User: How can an antibody grip a surface that mixes exposed strand backbone, hydrophobic patches and charged side chains? The target is ApaG from Nitrosomonas europaea.

Target: MENERKYSIKVEVRTIYLPDQSDPEAERYVFAYTITINNTGSVASQLVSRHWIITSGDGVTREVRGLGVVGEQPLLKPGETFEYTSGTAISSIAGSMKGSYQMVAEDGFHFSVEIPEFILSVPRVLH

Starting antibody Fv: VH: QITLKESGPTLVKPTQTLTLTCTVSGFSLPIHIDHWIRQPPGKALEWLGVIWHQGRKLYNAAFMSRLTITKDNSKNQVVLTMNNMDPVDTATYYCAREVSGIGGLEYWGQGTLVTVSS VL: DIQMTQSPSSLSASVGDRVTITCKASQDISRSLAWYQQKPGKAPKLLIYDADRRYTGVPDRFSGSGYGTDFTFTISSLQPEDIATYFCQQGYDDAFTFGQGTKLEIK

A model of the two together, with the target as the first chain:
Amino acid sequence: MENERKYSIKVEVRTIYLPDQSDPEAERYVFAYTITINNTGSVASQLVSRHWIITSGDGVTREVRGLGVVGEQPLLKPGETFEYTSGTAISSIAGSMKGSYQMVAEDGFHFSVEIPEFILSVPRVLH
Amino acid sequence: QITLKESGPTLVKPTQTLTLTCTVSGFSLPIHIDHWIRQPPGKALEWLGVIWHQGRKLYNAAFMSRLTITKDNSKNQVVLTMNNMDPVDTATYYCAREVSGIGGLEYWGQGTLVTVSS
Amino acid sequence: DIQMTQSPSSLSASVGDRVTITCKASQDISRSLAWYQQKPGKAPKLLIYDADRRYTGVPDRFSGSGYGTDFTFTISSLQPEDIATYFCQQGYDDAFTFGQGTKLEIK
């Protein structure tokens, strides 16, 4: 039975293209991404750091590592949710992000939460 | 484009409190991260602190006992308050805006020179 | 507390020269490094972000490189209008730190 998993974090991602923050002539395409993080486990866990791999459609890859998210290292009790919005820039009209959060449970256990690859794409107008 | 402008007093006496307001054109977005930086005459840039759109703050440890940064997203204003000013605090004060994901300060105000003198 | 050590502190070069400025971080900051140009009496201007990405409108004679702790800023062919002070800045831990600056003069 998986309903007793001690260390379980659910991550949901939404993205939006920000044309007013972008500069296509400089090949800079800015996106906002909203992450919802929910502790579905039975032990409180703290988000310590993040790791992102950002791939632009032209093949350029960037790696980002940093402490926390948006200036916070949230401690999530069982059932608690934390939501934040951040941004990224890519050099093509399409690309992707994937990564992980590094977590520490209150009992001292360290674990990683994978964020599956999600798409960044400039909306197209069909004619 | 986004423009930033610092406003407030240019002369402050020792021990007084400095309050500077940064007014930013347009609306504040969740990806906007606002910073205060200062530069003493002829010296290096010195980071003072940051405020996120959500209101979370982080201060330079050397100043955290006398520094407050606040933000009003509806007015797109960022306010620096620095207590107990001293002549060594004489500097040009800048506000600057980071767009998340760049890791650098894309937009800067013109700066305002604040002189601390009796 | 991440410290940035920039060298040299001042530099004199001729128009057309290749100019190199270095910045060292006290710890691994990955690619989280920016470069700024500051002309006298003006606010700093972002030139390079993410170690090697030129910002909007920056001429391609300006470039950056590096990863981890050692970073380099290069002007491939110095122009008269490049007289300025140049700063590096780490953006790894949200508490930004600037290098002390490099004053660039034309011979």

Reply: It has to combine packing with hydrogen bonds and charge pairing. All structures and binding changes here are computed predictions, not observations. Numbering is sequential along each chain, and residues without a heavy-chain or light-chain label are ApaG's.

User: Heavy-chain Trp52 and Arg56 together cover Val70, Gly71 and Glu72, while light-chain Asp50 salt-bridges Arg62. Suppose heavy-chain Trp52Glu/Arg56Thr and light-chain Asp50Tyr are introduced. What happens?

Reply: Predicted binding weakens greatly, and no reliable pose emerges. Losing aromatic packing and a salt bridge may contribute, but the mutations cannot be judged separately.

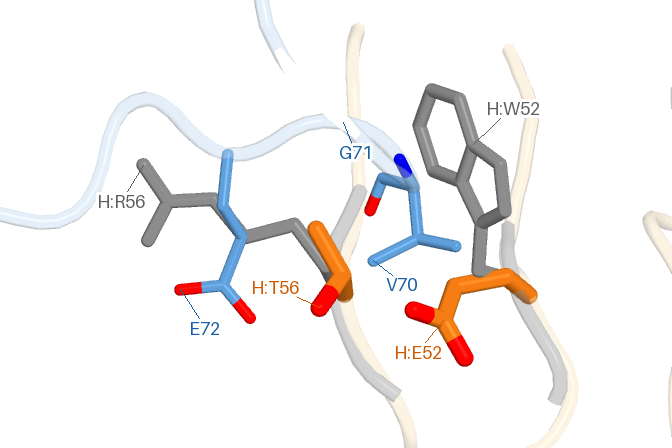
Heavy-chain Trp52Glu/Arg56Thr overlaid on the earlier pose near Val70, Gly71 and Glu72, with old side chains gray, new ones orange and target residues blue. In every panel, a dashed line is a polar contact in that particular model; the text counts only contacts that most of the models share.

User: Light-chain framework Tyr49 grazes Arg28. Tighter or looser after Tyr49His?

Reply: Neither, in the prediction. Histidine makes no lasting contact, but there is apparently little to lose in this pose.

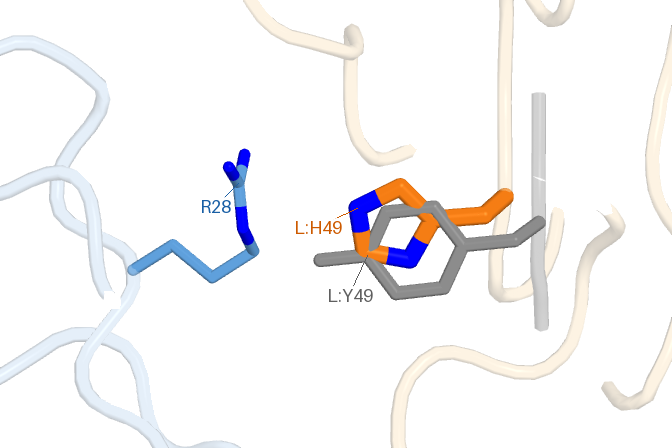
Light-chain Tyr49His beside Arg28.

User: Light-chain Arg31 brushes Glu63. Is Arg31Lys beneficial?

Reply: No, it is predicted to be inconsequential. Lysine keeps the charge and drops only a marginal contact.

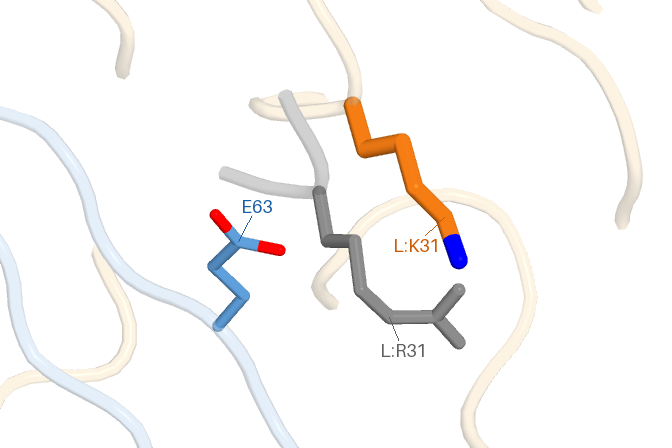
Light-chain Arg31Lys beside Glu63.

User: Heavy-chain Val99, in CDR-H3, just reaches Gln21 and Val30. Is binding up, down or flat after Val99Gln?

Reply: Flat, as modelled. The longer glutamine rests against Val30 without evident benefit.

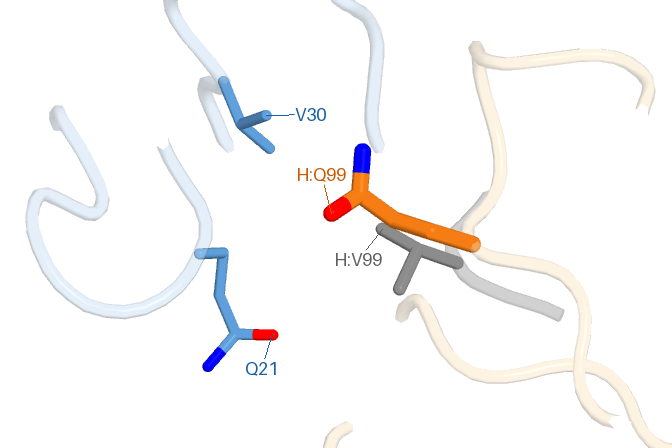
Heavy-chain Val99Gln with Gln21 and Val30.

User: Heavy-chain Leu29, in CDR-H1, lies against Gln21. Does Leu29Pro disrupt association?

Reply: No, predicted association improves, making this the current lead. Proline keeps that contact, heavy-chain Phe27 reaches Asp20, and the heavy-chain Ile31 backbone replaces heavy-chain His32 in hydrogen-bonding Gln21. Proline's rigidity may favor this loop arrangement, despite lost packing at Thr85 and Ser86.

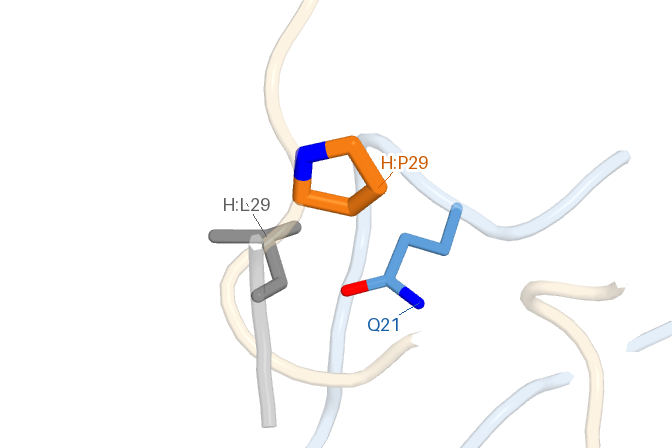
Heavy-chain Leu29Pro beside Gln21, with the old binder overlaid on the new pose.

User: Light-chain Tyr49 now presses against Arg28. What is the effect of Tyr49Thr?

Reply: Negative, by prediction. Threonine loses the contact, probably because it cannot reach as the ring does. A new salt bridge from heavy-chain Glu106 to Arg28 does not compensate.

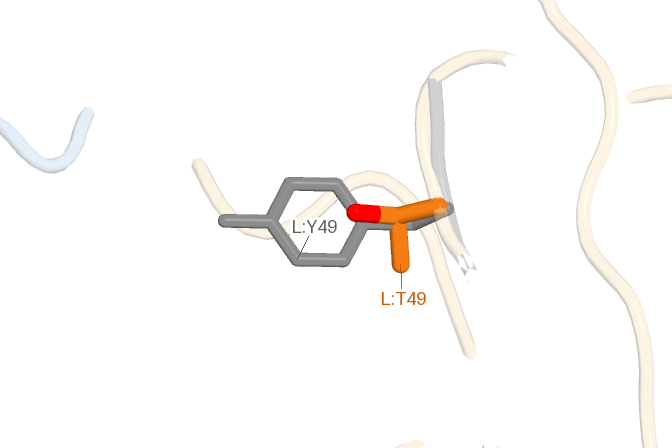
Light-chain Tyr49Thr, with the old binder overlaid on the new pose.

User: Heavy-chain Gly101, in CDR-H3, hydrogen-bonds Arg62 through its backbone. Suppose this step introduces Gly101Phe?

Reply: Binding is expected to improve, and this becomes the current lead. The pose shifts, with phenylalanine covering Val30, Ser86 and Gly87. Its ring plausibly buries strand surface that glycine cannot.

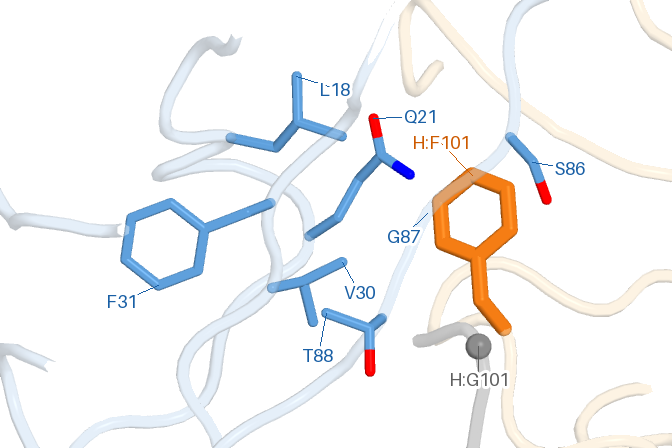
Heavy-chain Gly101Phe near Val30, Ser86 and Gly87.

User: Heavy-chain Trp52 covers Val70 and Gly71. Heavy-chain Arg56 touches Val70 and Phe82, salt-bridges Glu72 and hydrogen-bonds the Glu83 backbone. Light-chain Thr56 hydrogen-bonds Arg28. Tighter or looser after heavy-chain Trp52Asn/Arg56Asp with light-chain Thr56Tyr?

Reply: Far looser, in the model. Asparagine only skims Val70, aspartate sits near the likewise negative Glu72, and tyrosine loses the Arg28 hydrogen bond. Any of these could contribute.

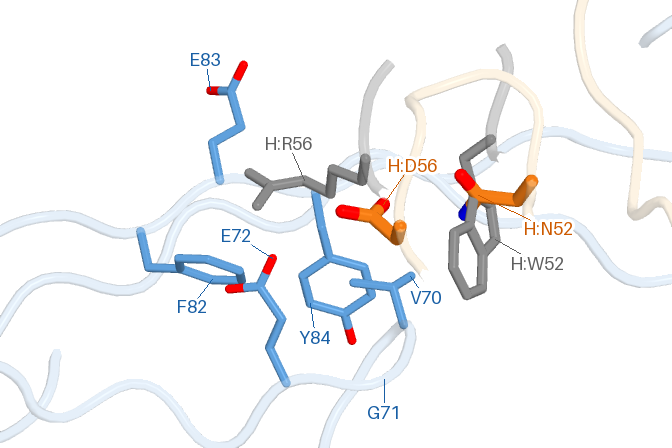
Heavy-chain Trp52Asn/Arg56Asp near Val70, Gly71 and Glu72.

User: Is heavy-chain Arg56Ser alone beneficial, given that arginine's bridge to Glu72?

Reply: No, predicted binding hardly changes. Serine hydrogen-bonds the Val70 backbone and touches Glu72, suggesting that the salt bridge is replaceable.

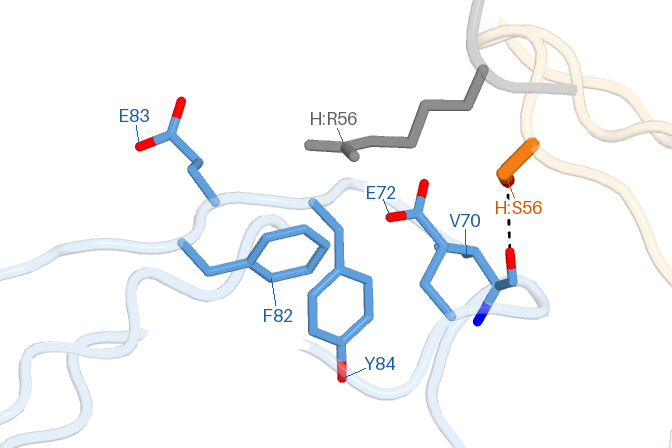
Heavy-chain Arg56Ser near Val70, Glu72 and Phe82.

User: Heavy-chain Phe27 contacts Asp20 and Gln21, heavy-chain Phe101 covers Val30, Ser86 and Gly87, and heavy-chain Ile102 grazes Ala89. Up, down or flat after Phe27Lys/Phe101His/Ile102Phe?

Reply: Sharply down, as computed. Lysine pairs with Asp20 and the new phenylalanine meets Arg28. Histidine bonds to Arg62 through its backbone but packs only against Gly87. Reduced hydrophobic burial may outweigh the gains, though no mutation is isolated.

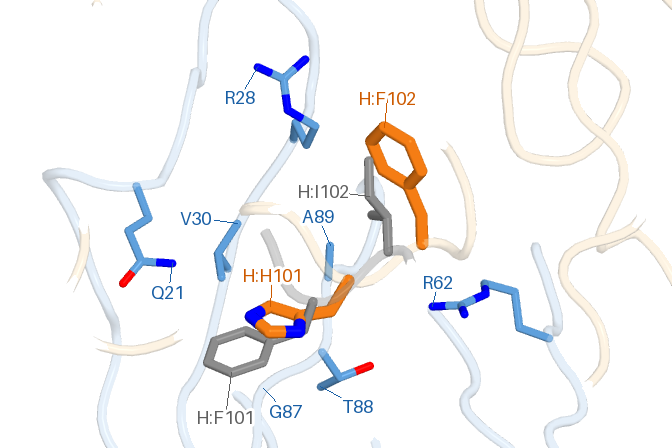
Heavy-chain Phe101His/Ile102Phe near Arg28, Val30, Arg62 and Gly87.

User: Light-chain Gln27 skims Leu67. Does Gln27Thr disrupt association?

Reply: No, modelled association is essentially unaffected. Threonine has no stable contact, consistent with a peripheral position.

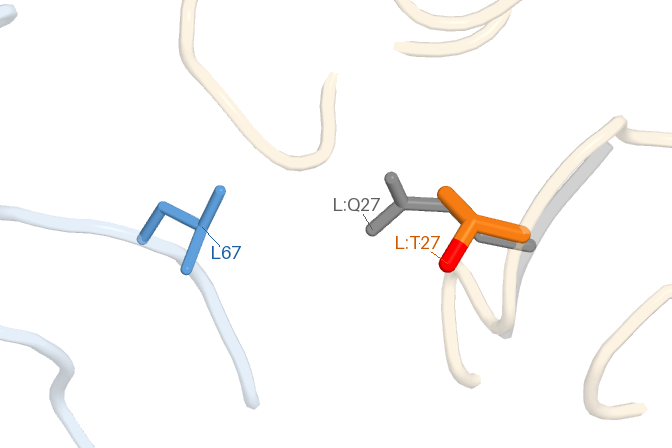
Light-chain Gln27Thr beside Leu67.

User: Light-chain Tyr92, in CDR-L3, lies along Arg65, Gly66 and Leu67, sharing a backbone hydrogen bond with the last. What does Tyr92Trp do to binding?

Reply: Negative is the predicted effect. Tryptophan retains Arg65 and Gly66 and hydrogen-bonds the Arg65 backbone, but loses Leu67. The larger ring may fit this strand less well.

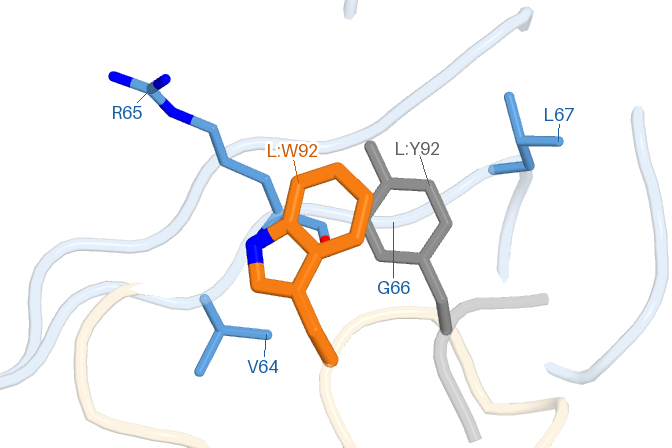
Light-chain Tyr92Trp along Val64, Arg65, Gly66 and Leu67.

User: Suppose heavy-chain Arg56Asn replaces the arginine contacting Val70, Glu72, Phe82 and Glu83. What happens?

Reply: Little change is expected. Asparagine touches Val70 and hydrogen-bonds Glu72, so a neutral side chain again seems sufficient.

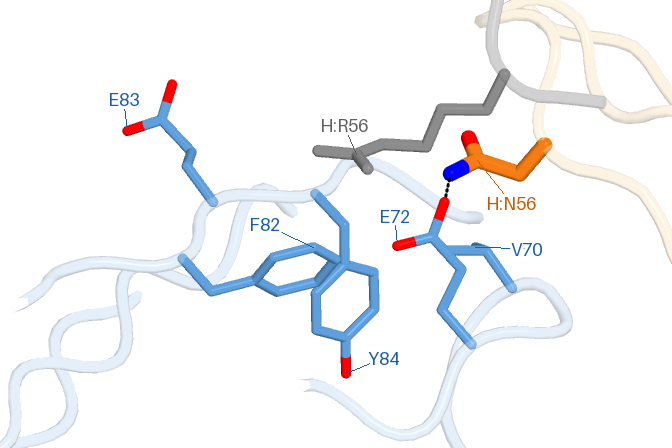
Heavy-chain Arg56Asn near Val70, Glu72 and Phe82.

User: Heavy-chain Arg56 still has those contacts, heavy-chain Gln54 brushes Thr85, and heavy-chain Ile33 has no stable target partner. Tighter or looser after Ile33Glu/Gln54Asn/Arg56Gly?

Reply: Tighter, by prediction, and all three enter the current lead. The pose shifts: asparagine meets Val70 and hydrogen-bonds its backbone, while heavy-chain His53 bonds to the Thr85 backbone. Glycine only grazes the target, glutamate makes no lasting contact, and heavy-chain Phe101 leaves Val30 and Ser86. Smaller side chains may let CDR-H2 settle against exposed backbone, but the credit belongs to the set.

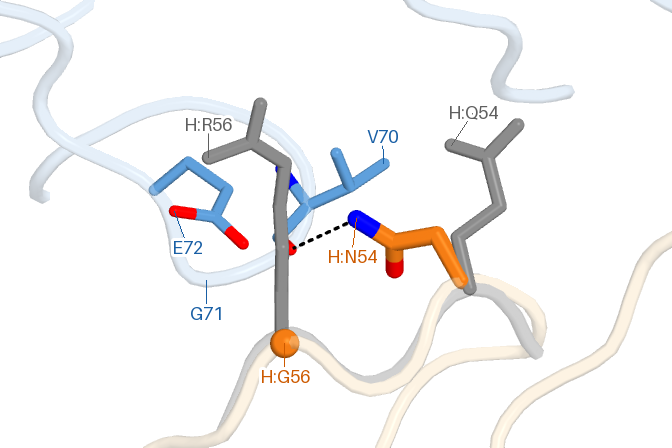
Heavy-chain Gln54Asn/Arg56Gly near Val70, Gly71 and Glu72, with the old binder overlaid on the new pose.

User: Heavy-chain Ile31 nestles against Leu18 and Ala32, its backbone bonded to Gln21. Is Ile31Leu beneficial?

Reply: No, it is computed to be inconsequential. Leucine preserves those contacts and adds Thr85, so either aliphatic shape seems to suit this patch.

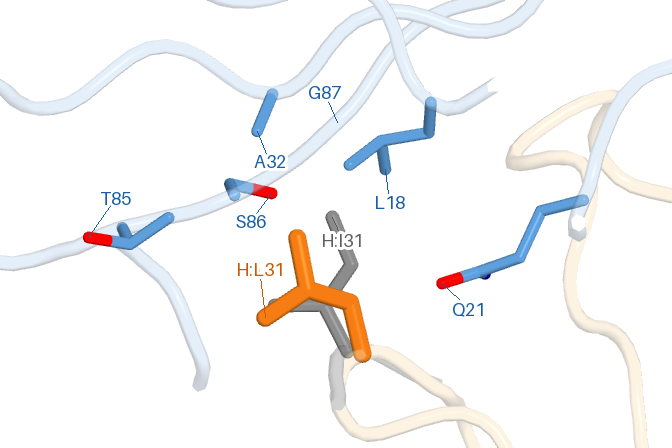
Heavy-chain Ile31Leu near Leu18, Gln21, Ala32 and Thr85.

User: Heavy-chain Trp52 covers Val70 and Gly71, heavy-chain Asn54 bonds to Val70, and light-chain Thr56 hydrogen-bonds Asp23 and Arg28. Up, down or flat after heavy-chain Trp52Ile/Asn54Leu with light-chain Thr56His?

Reply: Down, in the prediction. Isoleucine keeps only Val70, leucine loses contact, and histidine bonds only to Asp23. Reduced packing and lost hydrogen bonds may both matter.

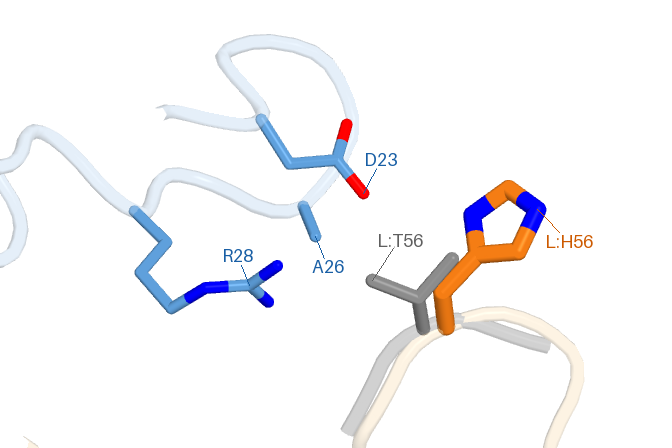
Light-chain Thr56His near Asp23, Ala26 and Arg28.

User: Heavy-chain Phe101 now covers Gly87 and Thr88, light-chain Arg31 lies against Val60 and Arg62, and light-chain Asp94 salt-bridges Arg50. Does heavy-chain Phe101Lys with light-chain Arg31Thr/Asp94Met disrupt association?

Reply: Yes, predicted association suffers greatly. With no dependable pose, lost ring packing and charge pairing remain only possible explanations.

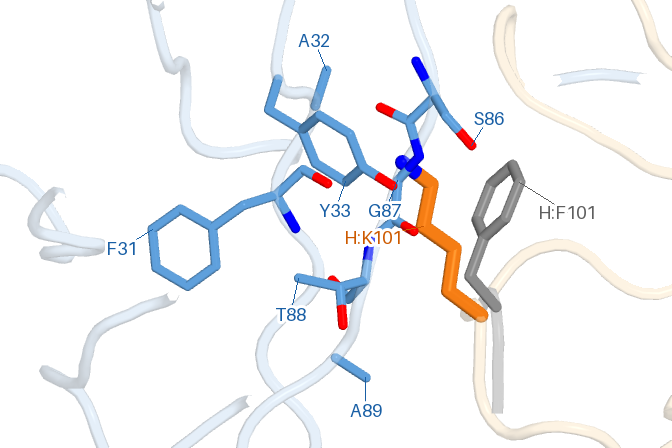
Heavy-chain Phe101Lys overlaid on the earlier pose near Ser86, Gly87 and Thr88.

User: Which design comes out best?

Reply: The one carrying heavy-chain Leu29Pro/Ile33Glu/Gln54Asn/Arg56Gly/Gly101Phe, with the light chain unchanged. It is predicted to bind far better than the start, with a confidently modelled interface.

Final Fv: VH: QITLKESGPTLVKPTQTLTLTCTVSGFSPPIHEDHWIRQPPGKALEWLGVIWHNGGKLYNAAFMSRLTITKDNSKNQVVLTMNNMDPVDTATYYCAREVSFIGGLEYWGQGTLVTVSS VL: DIQMTQSPSSLSASVGDRVTITCKASQDISRSLAWYQQKPGKAPKLLIYDADRRYTGVPDRFSGSGYGTDFTFTISSLQPEDIATYFCQQGYDDAFTFGQGTKLEIK

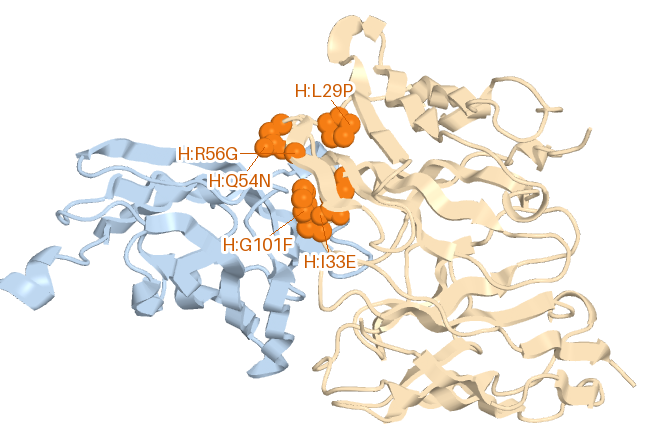
The final complex, with ApaG pale blue, the binder pale orange and mutated side chains as orange spheres.

User: What does this target want from a binder?

Reply: The predictions favor heavy-chain Pro29 against Gln21, an aliphatic residue at heavy-chain position 31 for Leu18 and Ala32, and heavy-chain Phe101 over the strand at Gly87. Around Val70, they favor heavy-chain Trp52 for packing and heavy-chain Asn54 for backbone bonding, though neither is tested alone. Heavy-chain position 56 accepts small neutral residues.

They also favor light-chain Tyr49 against Arg28 and light-chain Tyr92 along Arg65. The best model keeps light-chain Thr56 bonded to Asp23 and Arg28, with light-chain Asp50 and Asp94 pairing with the target's Arg62 and Arg50, respectively.

They disfavor light-chain Tyr49Thr and Tyr92Trp, and combinations that strip aromatic packing or place an acid beside Glu72. An extra contact alone does not ensure better predicted binding.